Antibody Fv designs against the putative restriction endonuclease domain-containing protein of Fimbriimonas ginsengisoli

Target sequence: MAGASRNQLELQSALATEIGAALKGRPCRLLGQDTKVWIDKTNVYFYPDATIACPPNFVDDANGVIDNPTVIFEVLSTGTATFDRSAKFADYRSLSSLRDYVLIDSERRVVEVFSLEDGEWLVRSYESGSMRIPSVNVDVDLDELYRHVVLK

Starting Fv, numbered sequentially along each chain: VH: QVQLPESGPRLVKPSETLSLTCSVSGESISNEAVYWTWIRQHPGKGLEWIGNIIAIGVKQYSPSLKTRLTISIDTSKNQFYLRLNSATAADTAVYYCARAHIELDEDGMEFKIIDVWGQGTTVTVSS VL: DIVMTQSPLSLPVTPGEPASISCRSSQSFDDGNRRDYIDWYLQKPGQSPQLLIYLASNRFSGVPDRFSGSGSGTYFTLKISRVEAEDVGVYYCMQNTRQQPTFGQGTKVEIK

All structures and binding effects described here come from prediction, and none has been measured.

Design 1. Heavy-chain I to V at position 56 with light-chain D to E at position 31: the predicted binding outlook is negative. In the parent sequence, I56 of CDR-H2 rests against target helix residues S86 and F89, while D31 of CDR-L1 forms a salt bridge with target R108. Valine shortens one side chain and glutamate lengthens the other. The mutant cannot be placed reliably, and either mutation could be responsible.

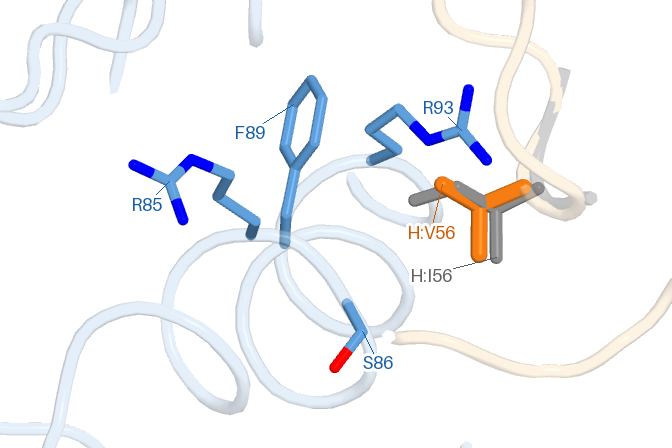
Heavy-chain I to V at position 56 near target R85, S86, F89 and R93, with the old side chain gray, the new one orange and target residues blue. Dashes in these pictures mark polar contacts in a single prediction; the text goes by what most predictions agree on, which may be fewer bonds.

Design 2. In comparison to the parent sequence, the binder carrying heavy-chain Y to W at position 61 shows a large loss of predicted affinity. Y61, in CDR-H2, hydrogen-bonds to target E120 and lies against L122 on the same strand. Tryptophan is larger and lacks the hydroxyl, so it may be unable to make both contacts, though no dependable pose emerges to confirm this.

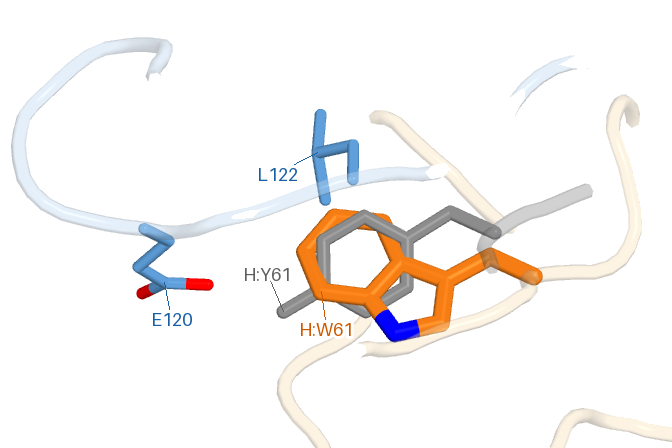
Heavy-chain Y to W at position 61, with target E120 and L122.

Design 3. With heavy-chain M to W at position 109, the binder's modelled hold on the target loosens. M109 of CDR-H3 lies against target E107 and R108. A rigid double ring may fit less easily there than flexible methionine, but the mutant's placement is too uncertain to say.

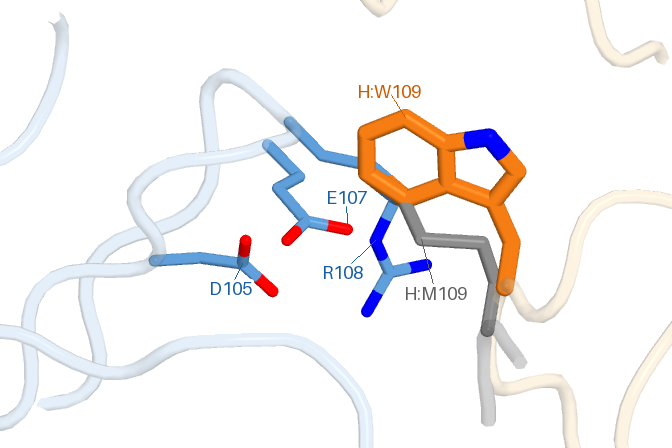
Heavy-chain M to W at position 109, with target D105, E107 and R108.

Design 4. As I read the prediction, heavy-chain Y to D at position 61 is a large loss for binding. Aspartate removes the ring that covers target L122 and would put a negative charge near target E120, the tyrosine's hydrogen-bond partner. Both are plausible costs, although the model settles on no clear binding mode.

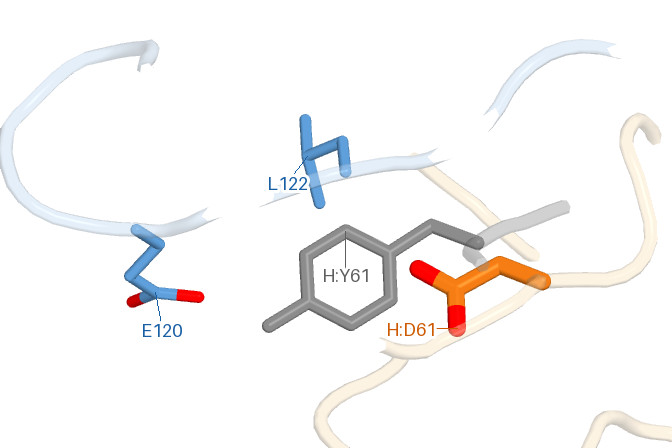
Heavy-chain Y to D at position 61, with target E120 and L122.

Design 5. Heavy-chain Y to S at position 61, together with light-chain Y to H at position 37, is predicted to be a major setback. Serine keeps a hydroxyl but probably lacks the reach for target E120 and the surface for L122. Histidine replaces a CDR-L1 tyrosine that hydrogen-bonds to target R108. The pose is unreliable and the mutations cannot be separated, but the result fits a need for tyrosine's particular shape at heavy-chain 61.

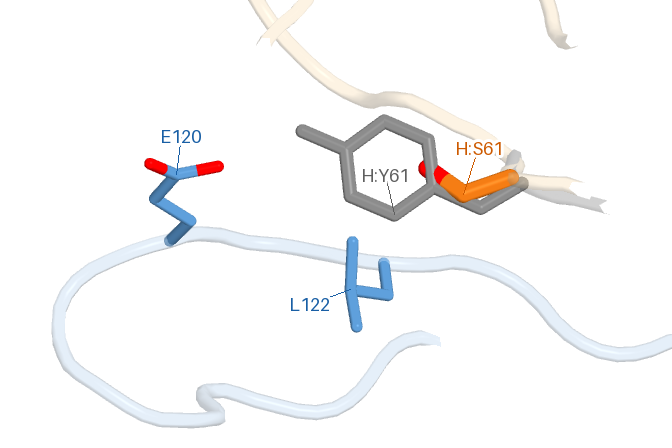
Heavy-chain Y to S at position 61, with target E120 and L122.

Design 6. Were the binder to take on heavy-chain I to L at position 54, the expected result would be an improvement in binding. I54 of CDR-H2 only grazes target R85, and leucine makes no consistent contact with the target, so the contacts do not explain the gain. L54 enters the parent sequence.

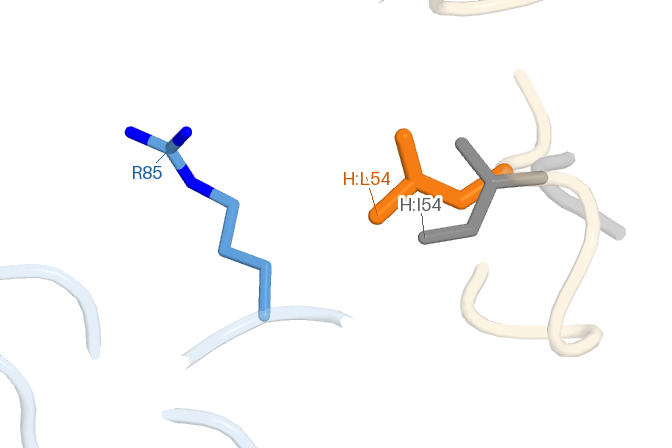
Heavy-chain I to L at position 54, with target R85.

Design 7. Light-chain R to P at position 98: the predicted binding outlook is positive. R98 of CDR-L3 forms a salt bridge with target E112, but it also sits close to the positive charges of target R85 and R108. Proline keeps the packing against target V110 and adds a backbone hydrogen bond to S125. Relief from repulsion may outweigh the lost salt bridge. P98 is carried forward.

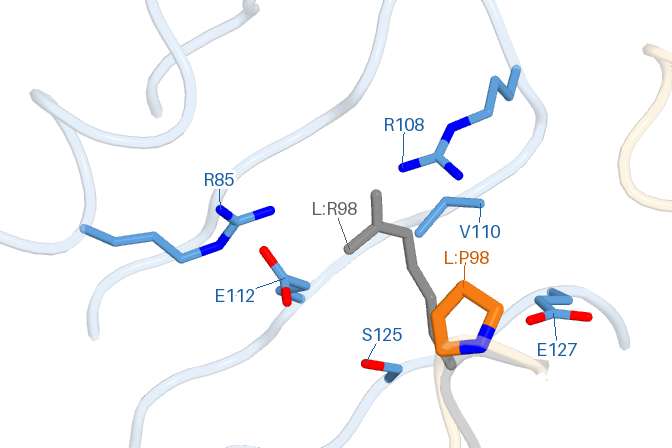
Light-chain R to P at position 98, with target R85, R108, V110, E112, S125 and E127.

Design 8. Against the parent sequence, the binder carrying heavy-chain V to W at position 58 shows a steep drop in computed affinity. V58 of CDR-H2 nestles among target F89, F114, W121 and V123, a hydrophobic patch where helix meets strands. Tryptophan keeps the aromatic neighbours, packs against R85 and hydrogen-bonds to its backbone, but loses V123. Heavy-chain I56 also picks up target A90. The added contacts do not compensate, which suggests that the patch suits a compact side chain.

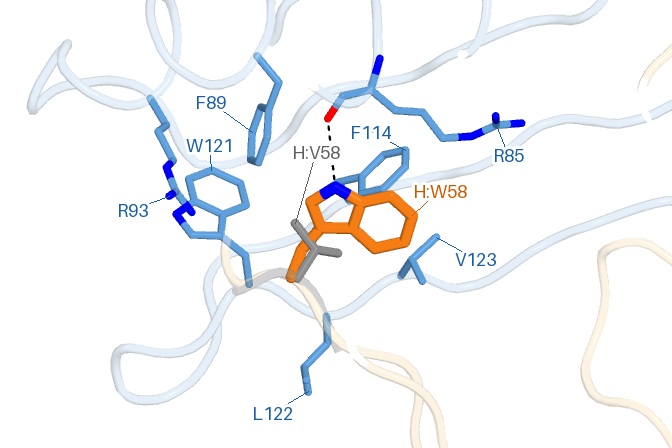
Heavy-chain V to W at position 58, with target R85, F89, R93, F114, W121, L122 and V123.

Design 9. With heavy-chain L to T at position 54 and light-chain G to F at position 32, the binder's predicted hold tightens. Neither L54 nor T54 keeps steady contact with the target. In CDR-L1, G32 merely brushes target L151 and K152, whereas F32 lies against target loop residue R109. Heavy-chain V58 meanwhile loses target W121. The new ring offers a plausible explanation, but neither mutation is tested alone. Both join the parent sequence.

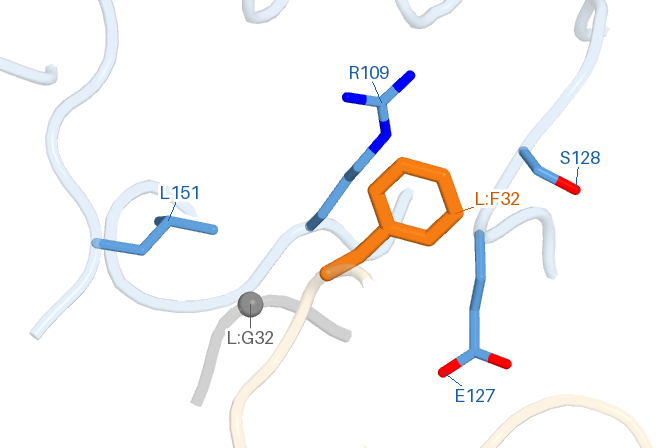
Light-chain G to F at position 32, with target R109, E127, S128 and L151.

Design 10. The way I see it, heavy-chain M to Y at position 109 with light-chain Q to N at position 99 is a predicted gain for binding. Y109 keeps methionine's contact with target R108 and trades E107 for V110. In CDR-L3, Q99 rests on target S125, while the shorter N99 also touches R124 and hydrogen-bonds to the S125 backbone.

Nearby, heavy-chain Q60 gains a hydrogen bond to the target V123 backbone and Y61 packs against E120, although K59 loses L122. Heavy-chain K66 is no longer near the like charge of target R124, and a backbone hydrogen bond to target R108 passes from heavy-chain E110 to D107. The credit cannot be divided, and both mutations are kept.

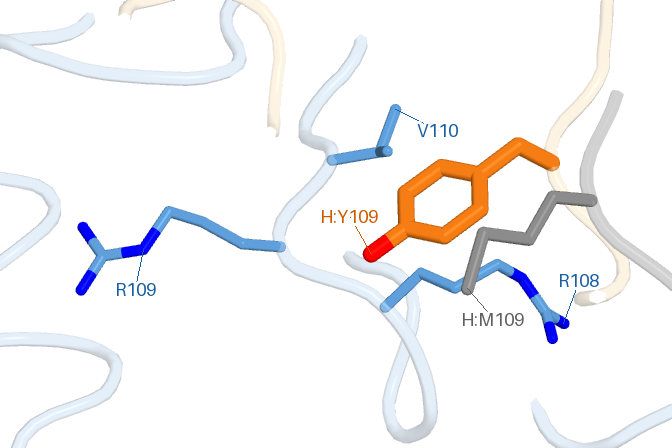
Heavy-chain M to Y at position 109, with the old binder laid onto the new pose beside target R108, R109 and V110.

Design 11. Heavy-chain I to V at position 56, paired with light-chain P to T at position 98, is expected to be a severe setback. In the parent sequence, I56 covers target S86, F89 and R93, and P98 rests on target S125. Valine offers less surface to the helix, and threonine removes proline's constraint on the loop. No trustworthy pose results. V56 also features in the predicted loss of design 1, but neither design isolates it.

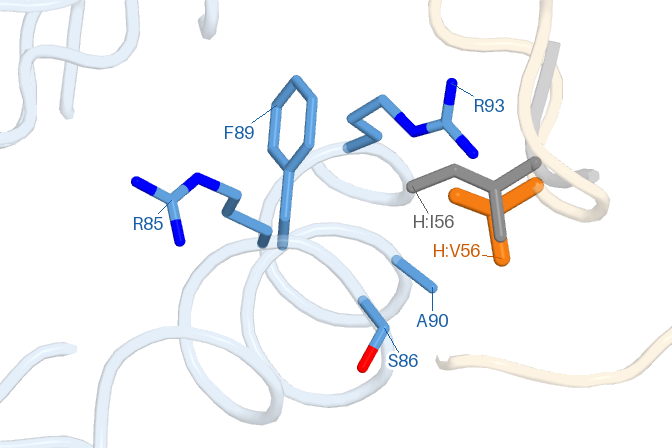
Heavy-chain I to V at position 56, with target R85, S86, F89, A90 and R93.

Design 12. Were the binder to take on light-chain D to E at position 31 and N to S at position 99, the modelled result would be a large loss of binding. By now D31 lies against target S128 and hydrogen-bonds to it through its backbone, whereas E31 finds no lasting partner. S99 only skims target S125 and E127, giving up asparagine's packing and hydrogen bond. Heavy-chain Q60 and Y61 also lose their hydrogen bonds to target V123 and E120. Despite some packing regained elsewhere, the pair appears to loosen the fit along the target strand.

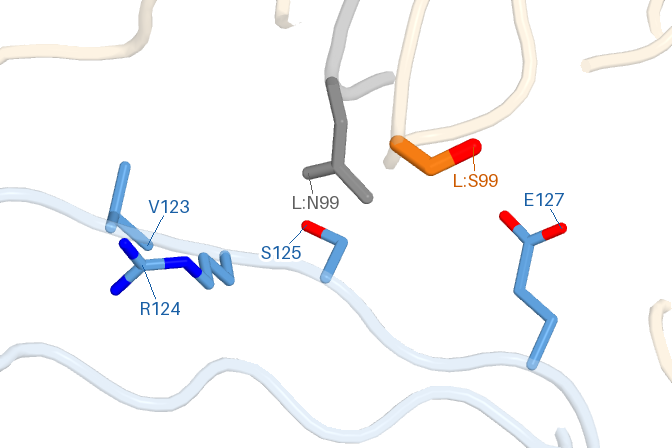
Light-chain N to S at position 99, with target V123, R124, S125 and E127.

Design 13. Heavy-chain K to A at position 59: the predicted binding outlook is strongly negative. K59 of CDR-H2 packs against target E120 and forms a salt bridge with it, while its backbone pairs with the backbone of target W121 and V123. Alanine could in principle keep that pairing, so the lysine side chain probably matters, although the mutant's pose is uncertain.

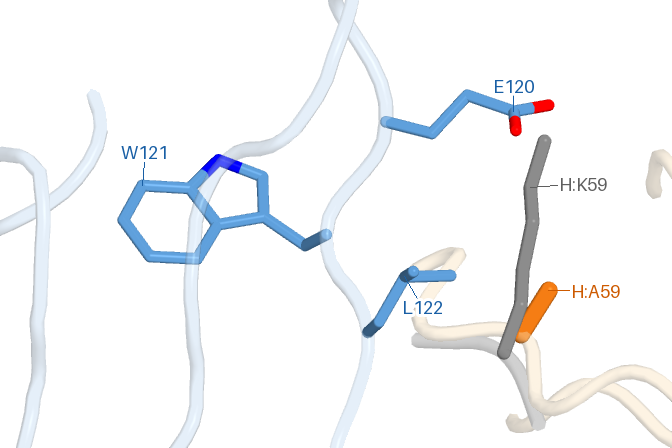
Heavy-chain K to A at position 59, with the variant laid onto the earlier design's pose beside target E120, W121 and L122.

Design 14. In comparison to the parent sequence, the binder carrying light-chain N to Y at position 99 shows a large loss of expected affinity. N99 fits against target R124 and S125, and the tyrosine mutant has no convincing placement. Taken with the glutamine and serine variants, this suggests that the site suits an amide of asparagine's length.

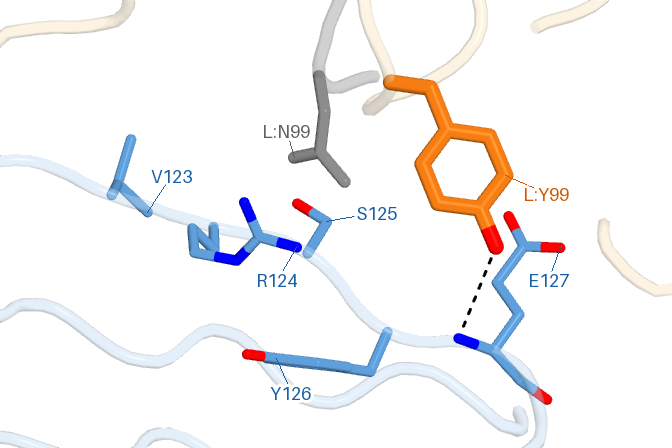
Light-chain N to Y at position 99, with target V123, R124, S125, Y126 and E127.

Design 15. With heavy-chain Y to K at position 109, the binder's computed hold is about unchanged. Lysine still lies against target R108 but loses V110. Heavy-chain D107 and G108 lose their backbone hydrogen bonds to target R108, and light-chain R35 comes near that arginine, while heavy-chain E110 is no longer close to the like charge of target E112. These shifts may offset one another, and a ring seems dispensable here. The parent sequence keeps Y109.

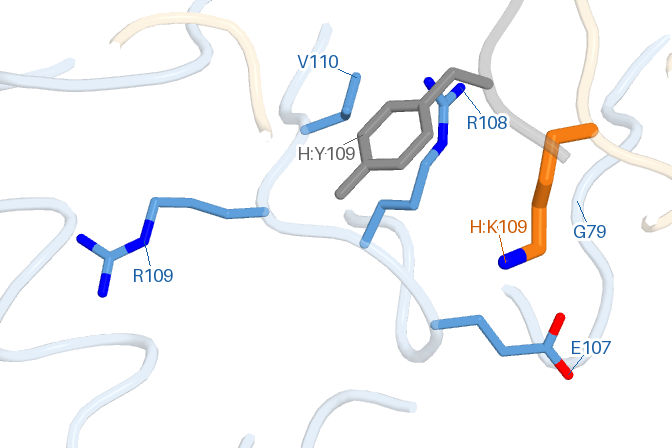
Heavy-chain Y to K at position 109, with target G79, E107, R108, R109 and V110.

Design 16. On my reading, heavy-chain G to F at position 57 with light-chain P to L at position 98 is a predicted loss for binding. G57 of CDR-H2 grazes target R93 and W121, and phenylalanine only grazes W121. L98 rests on target S125 as proline does. Light-chain Y37 gains packing against target E127, but heavy-chain E32 of CDR-H1 loses its contacts with target T82 and S86, including a hydrogen bond. That weakened helix contact may explain the result, and either mutation could cause it.

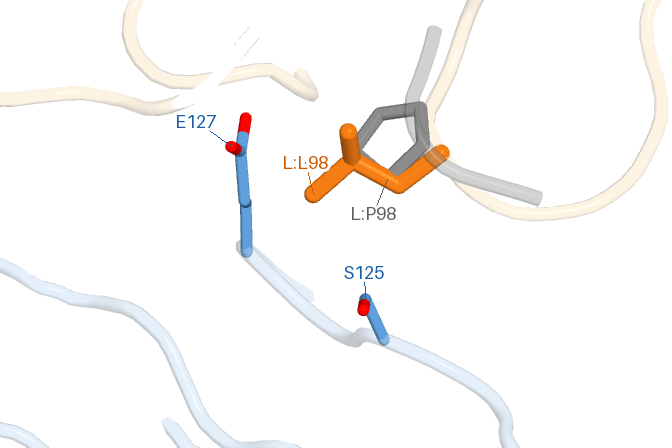
Light-chain P to L at position 98, with target S125 and E127.

The best sequence overall is design 10, which is predicted to bind far better than the starting Fv and has a confidently modelled interface. It carries heavy-chain T54 and Y109 and light-chain F32, P98 and N99.

Final Fv: VH: QVQLPESGPRLVKPSETLSLTCSVSGESISNEAVYWTWIRQHPGKGLEWIGNITAIGVKQYSPSLKTRLTISIDTSKNQFYLRLNSATAADTAVYYCARAHIELDEDGYEFKIIDVWGQGTTVTVSS VL: DIVMTQSPLSLPVTPGEPASISCRSSQSFDDFNRRDYIDWYLQKPGQSPQLLIYLASNRFSGVPDRFSGSGSGTYFTLKISRVEAEDVGVYYCMQNTPNQPTFGQGTKVEIK

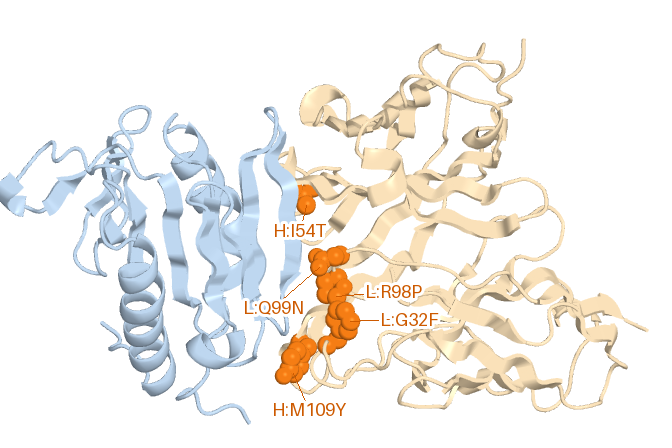
The whole final complex, with the target pale blue, the binder pale orange and side chains that differ from the start shown as orange spheres.

The predictions favor a binder anchored by CDR-H2 across the target's helix and the strand from E120 to V123. On the heavy chain, they favor compact, hydrophobic V58 against target F89, F114 and V123, positively charged K59 at E120, and Y61 spanning E120 and L122. I56 and E32 hold the helix, while K66 and E110 form salt bridges with target E117 and R85. Heavy-chain 109, beside target R108, accepts tyrosine or lysine about equally.

On the light chain, the predictions favor proline over arginine at 98 and a short amide at 99, both against target S125. In the final model, F32 packs on target E127, N33 and Y37 hydrogen-bond to it, and D31 meets S128.

The mutations to avoid, on these predictions, are tryptophan at heavy-chain 58 or 109, replacement of heavy-chain Y61, shortening of K59, and tyrosine at light-chain 99. Heavy-chain V56 and F57 and light-chain E31, H37, T98, L98 and S99 appear only in pairs that fare worse, so their individual effects remain open.